User: Which surface does this nanobody cover on its target, the acyl carrier protein from Katanobacteria?

Target: MVDKSQKMDTTVKDKIYQIIARQLGIDLGGLKPEMELISDLNIAPLDLVDLIAFLEEQFKMEIPAEEVKKLKTLGDLEILIDEKVNEI

Starting nanobody: EVQLVESGGGVVQPGGSLRLSCAASGSISSINAMAWYRQAPGKQRELVALISDDGSSRSADSVKGRFTISRVNAKDTVYLQMNSLRPEDTALYYCYMLEFRDDGFERYWGQGTLVTVSS

Reply: It covers a mostly helical surface, where the target's hydrophobic P45, L46, L48 and V49 lie beside acidic D47, D50 and E56. The binder's CDR1 meets P45, CDR2 covers L46, and CDR3 reaches across to I38 and V68. Numbering is sequential along each chain, with no antibody scheme. All structures and binding effects here are computed predictions rather than laboratory measurements.

User: Does the L50A and R107Q variant improve binding?

Reply: Yes, a large predicted improvement, and both substitutions carry forward. Binder A50 largely withdraws from target L46 and V49. Binder Q107 loses arginine's salt bridge to target E56 and hydrogen-bonds to the backbone of A65 instead of I63, which binder R45 takes up. Smaller side chains may let the surfaces settle together, though neither substitution can be credited alone.

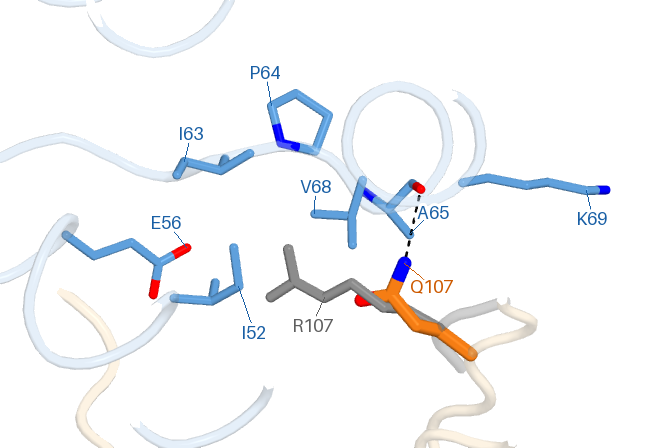
R107Q is shown with the old side chain in gray, the new in orange, and target residues including E56, I63 and A65 in blue. Dashes in these pictures mark polar contacts in a single prediction; the description keeps to bonds found in a majority of the models.

User: If we add S57N and L98I, do we lose affinity?

Reply: No, predicted affinity is kept, but the best design so far stands. Binder position 57, previously without steady contact, now grazes target L46. Binder I98 holds target P45 and L48 but leaves V49, a loss that seems tolerable.

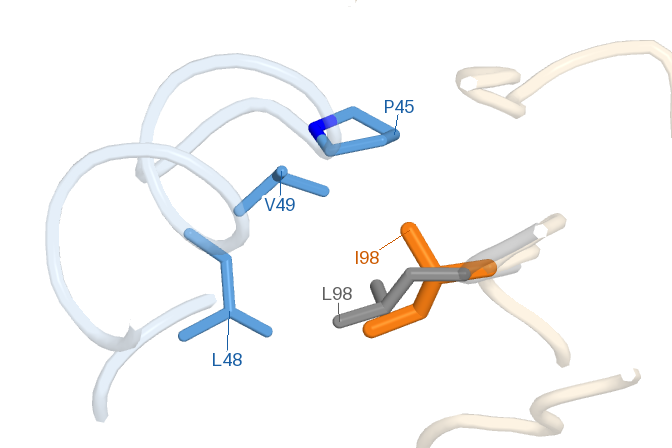
L98I is shown beside target P45, L48 and V49.

User: What would you expect N32L and Q107F to do to binding?

Reply: Binding is expected to weaken greatly. Binder L32 moves from skimming target P45 to resting against it, while binder I31 and A33 lose that contact. Binder F107 meets target I52 and V68, but its ring cannot replace glutamine's hydrogen bond to A65. Either disruption could be responsible.

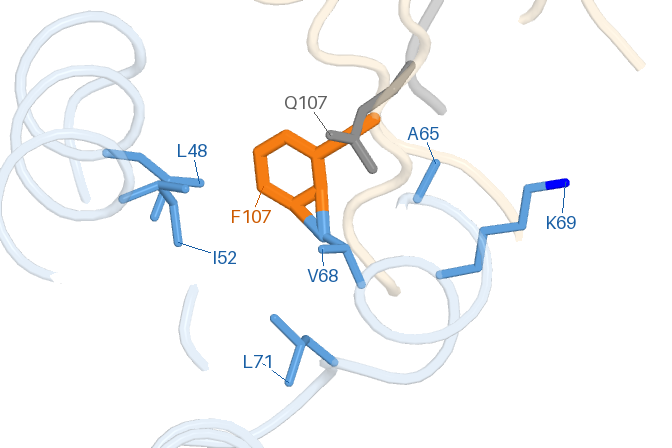
Q107F is shown near target I52, A65 and V68.

User: How would I31F and F100I change the interaction?

Reply: They are predicted to weaken it. Binder position 31 loses target P45, while position 100 keeps I38 and P45 but loses I43 and A44. Isoleucine may cover that patch less fully than a flat ring does.

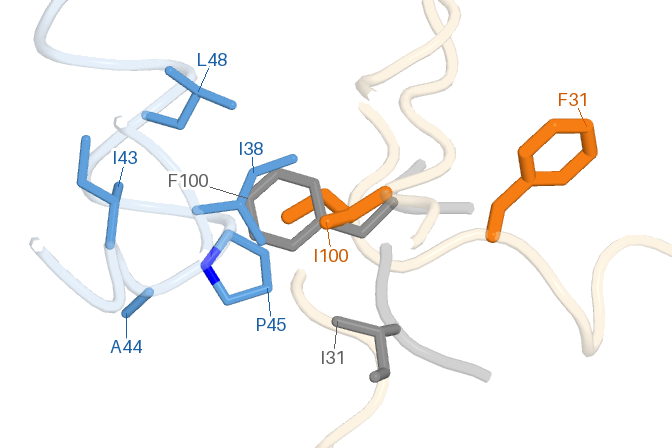
F100I and I31F are shown with target I38, I43, A44 and P45.

User: Is the I31N and A50S variant an improvement?

Reply: No, modelled binding is neither better nor worse. Binder N31 lies against target P45 as isoleucine did, and binder S50 adds a hydrogen bond to target D50. That bond may only repay the cost of displacing water.

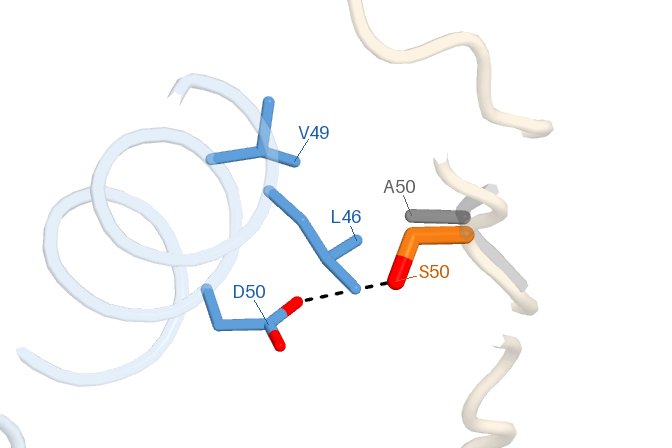
A50S is shown beside target L46, V49 and D50.

User: If we make Y96W and L98I, do we lose affinity?

Reply: Yes, predicted affinity falls sharply. Binder position 96 still contacts target V49, but binder I98 leaves target P45 and V49 and only brushes L48. Since L98I was tolerated earlier, the bulkier tryptophan is the likelier cause.

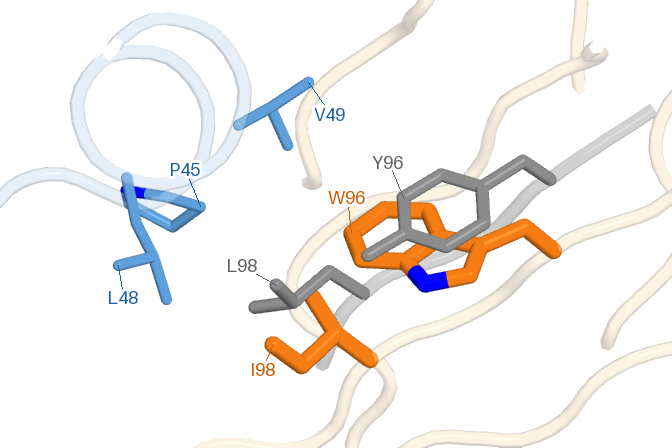
L98I and Y96W are shown with target P45, L48 and V49.

User: What should N32F and D103E do to binding, if anything?

Reply: Probably nothing, as predicted binding stays about the same. Binder F32 only skims target P45, as asparagine did, and the longer E103 brushes target K69 as well as K72. Elsewhere, binder Q44, R45 and Y96 lose their contacts with target E62, I63 and V49, respectively. Neither new side chain engages the target closely, which may be why both are tolerated.

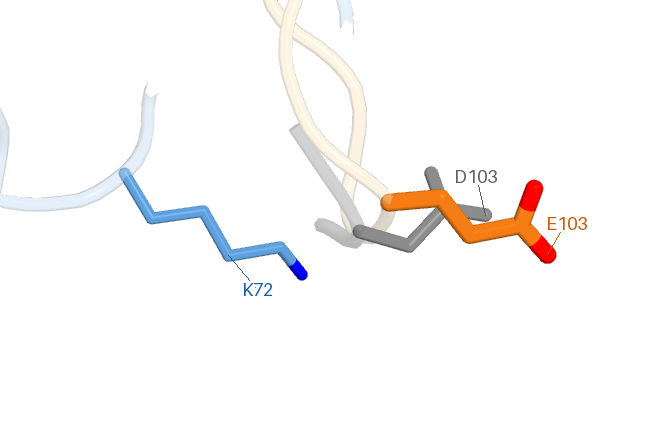
D103E is shown near target K72.

User: How would S52Y and S56N change the interaction?

Reply: A large weakening is expected. Binder Y52 extends serine's contact with target L46 to P45, while binder position 56 still hardly reaches L46. The contacts don't explain the drop, though tyrosine may be too bulky here.

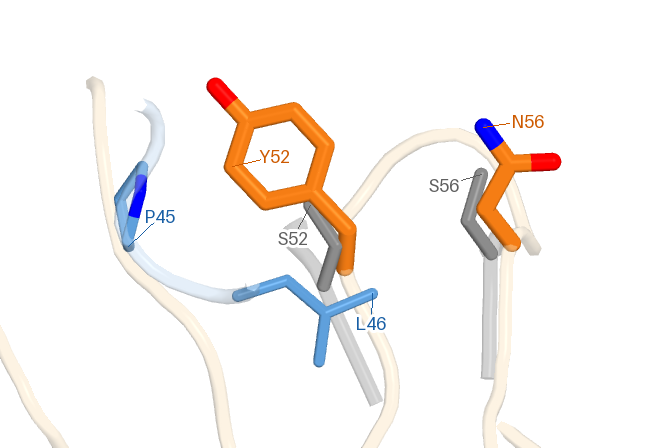
S52Y and S56N are shown with target P45 and L46.

User: Does the I31S and Y96W variant improve binding?

Reply: No, the prediction is a large regression. Binder S31 nearly loses target P45, and W96 reaches only target V49, as tyrosine did. Binder R58 also loses its salt bridge to target D47. Both tryptophan variants fare badly, suggesting that the larger ring unsettles its neighbours.

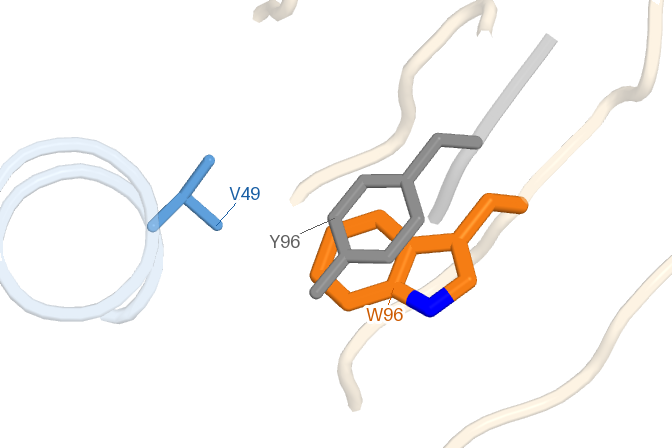
Y96W is shown against target V49.

User: Do I31F and D103M cost affinity?

Reply: No, predicted affinity is kept. Binder F31 again leaves target P45, and position 103 trades a faint contact with target K72 for one with E36. This points to F100I as the likelier cause of the earlier loss with I31F.

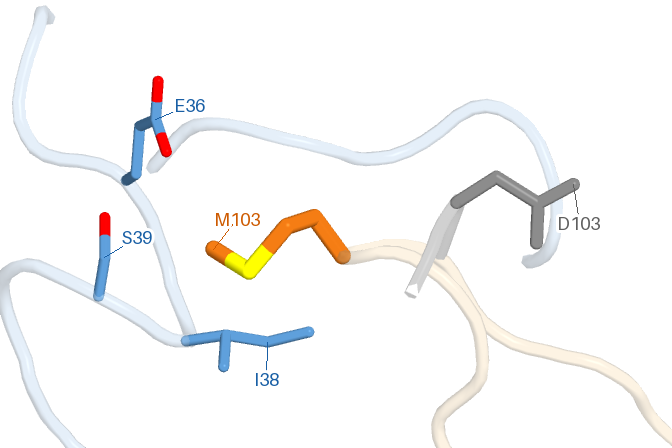
D103M is shown near target E36, I38 and S39, with the old binder laid onto the new pose.

User: What would you expect L98I and F105V to do to binding?

Reply: No change is expected. Binder I98 retains leucine's contacts this time. Binder V105 keeps target L48 but gives up L37, I38 and L71, while binder F100 gains L48. The ring at 105 seems less essential than its contacts suggest.

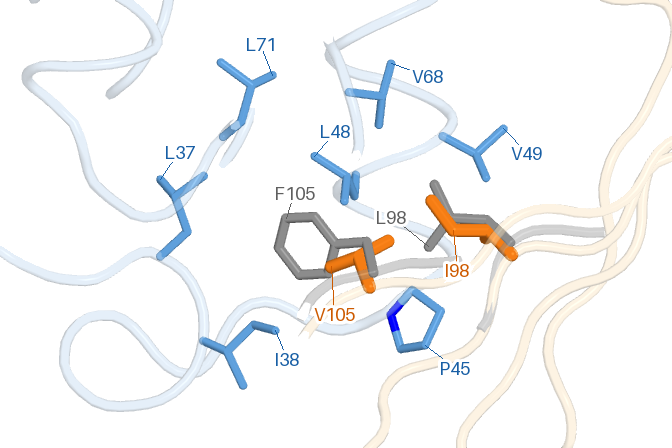
F105V and L98I are shown with target L37, I38, L48, V49 and L71.

User: How would N32D and R58V change the interaction?

Reply: They are predicted to weaken it. Binder D32 settles closer to target P45, while binder V58 keeps target L46 but loses the salt bridges to D47 and D50. Both substitutions make the binder more negative, which probably suits this acidic surface poorly.

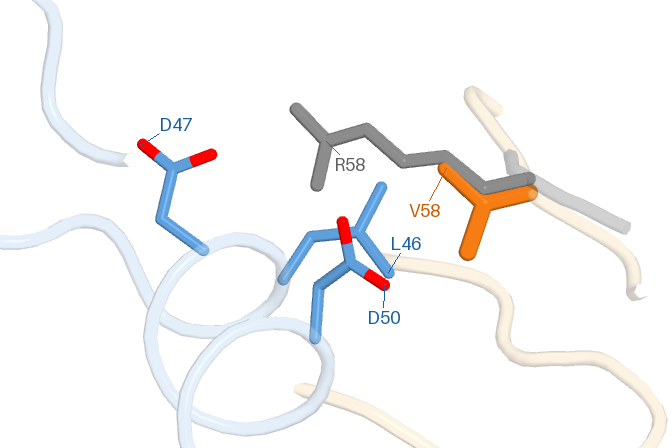
R58V is shown beside target L46, D47 and D50.

User: Does the A33L and R58A variant improve binding?

Reply: No, it is a large predicted regression. Binder A33 sat against target P45 and L46, and binder R58 paired with target D47 and D50. The variant cannot be placed reliably, so its contacts are unknown. Crowding at 33 and lost charge at 58 are both plausible causes.

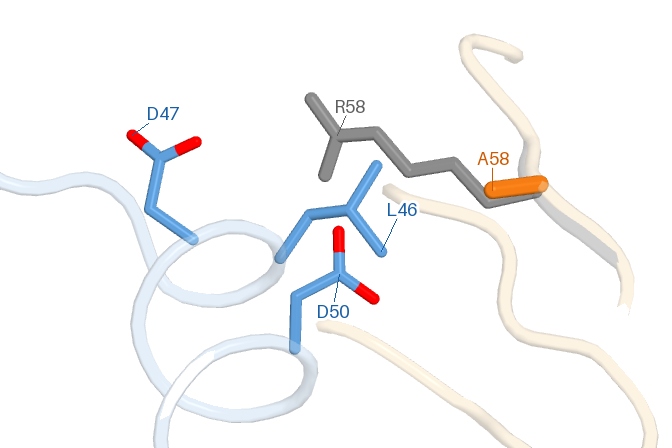
R58A is shown near target L46, D47 and D50, with the variant laid onto the earlier design's pose.

User: If we make N32G and F100L, do we lose affinity?

Reply: Yes, computed affinity falls. Binder position 32 still only skims target P45, while binder L100 keeps P45 but loses target I38, I43 and A44. Again, an aliphatic side chain seems a poor replacement for the ring.

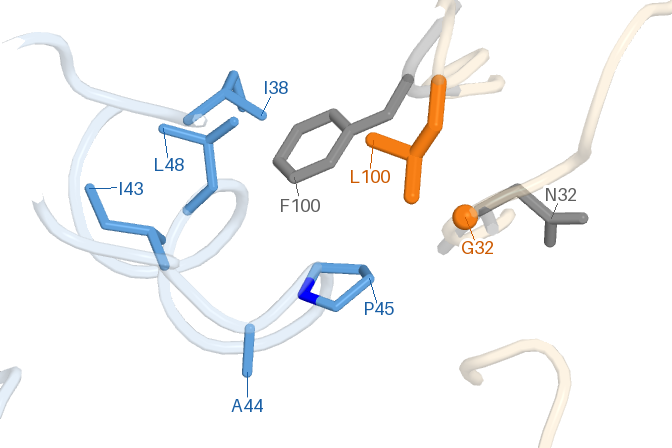
F100L and N32G are shown with target I38, I43, A44 and P45.

User: What would you expect from I31K and D103S?

Reply: Stronger binding is predicted, making this the best design so far, and both carry forward. Binder K31 loosens contact with target P45, and position 103 grazes target K69 instead of K72. Binder R45 and Q107 lose their hydrogen bonds to the target's backbone, so the contacts don't explain the gain. A more positive binder may better complement the acidic target.

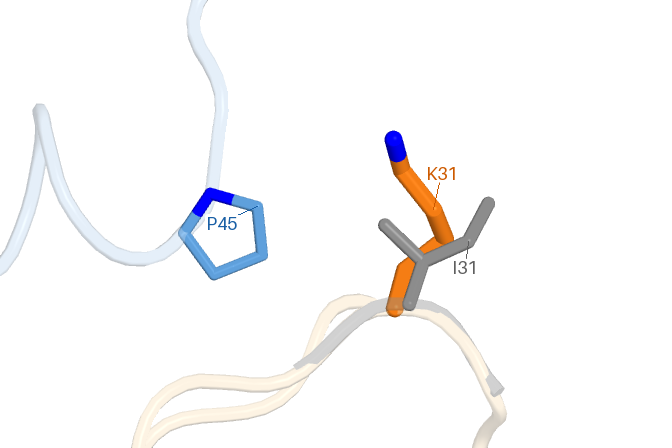
I31K is shown beside target P45.

User: How would adding S57T and F100M change the interaction?

Reply: They are expected to weaken it. Binder T57 gains only a glancing contact with target L46. Binder M100 holds target I38 and P45 but loses I43 and A44, suggesting that a flexible chain cannot match the ring's coverage.

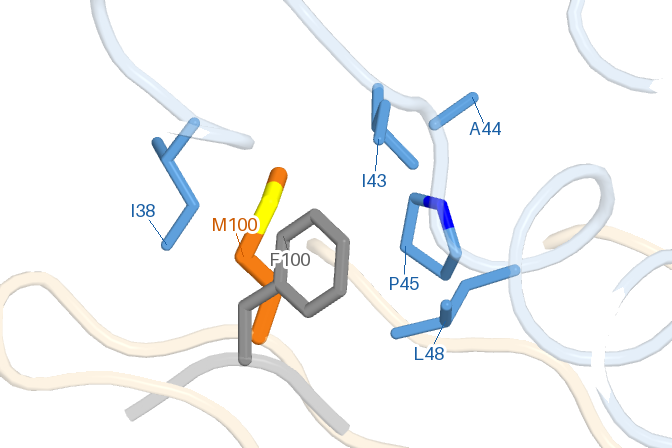
F100M is shown with target I38, I43, A44 and P45.

User: Which design is best overall, and what does this target want?

Reply: The best carries I31K, L50A, D103S and R107Q: EVQLVESGGGVVQPGGSLRLSCAASGSISSKNAMAWYRQAPGKQRELVAAISDDGSSRSADSVKGRFTISRVNAKDTVYLQMNSLRPEDTALYYCYMLEFRDSGFEQYWGQGTLVTVSS

It is predicted to bind far better than the start, with moderate confidence in the modelled interface.

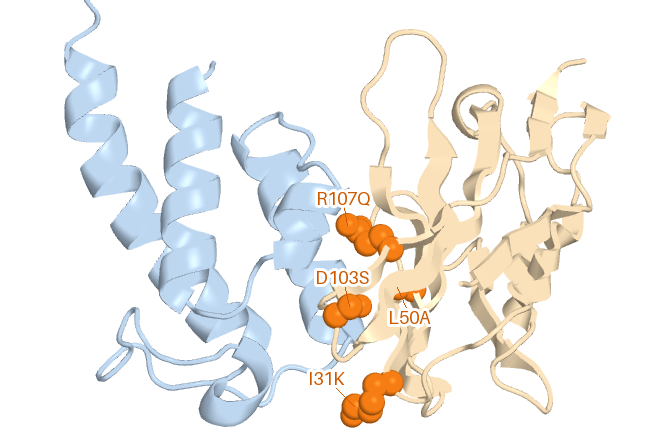
The final complex shows the target in pale blue and the binder in pale orange, with side chains changed from the start as orange spheres.

The predictions favor hydrophobic cover of target P45 through V49, supplied by binder A33, L47, Y96, L98 and F100. They favor phenylalanine at 100 to reach target I43 and A44, and arginine at 58 to pair with target D47 and D50. On the binder, they also favor a small residue at 50 together with glutamine at 107, and lysine at 31 together with serine at 103.

They disfavor bulk at binder positions 33 and 52, tryptophan at 96, phenylalanine at 107 and added negative charge. Because the substitutions came in pairs, each single-position preference remains an inference.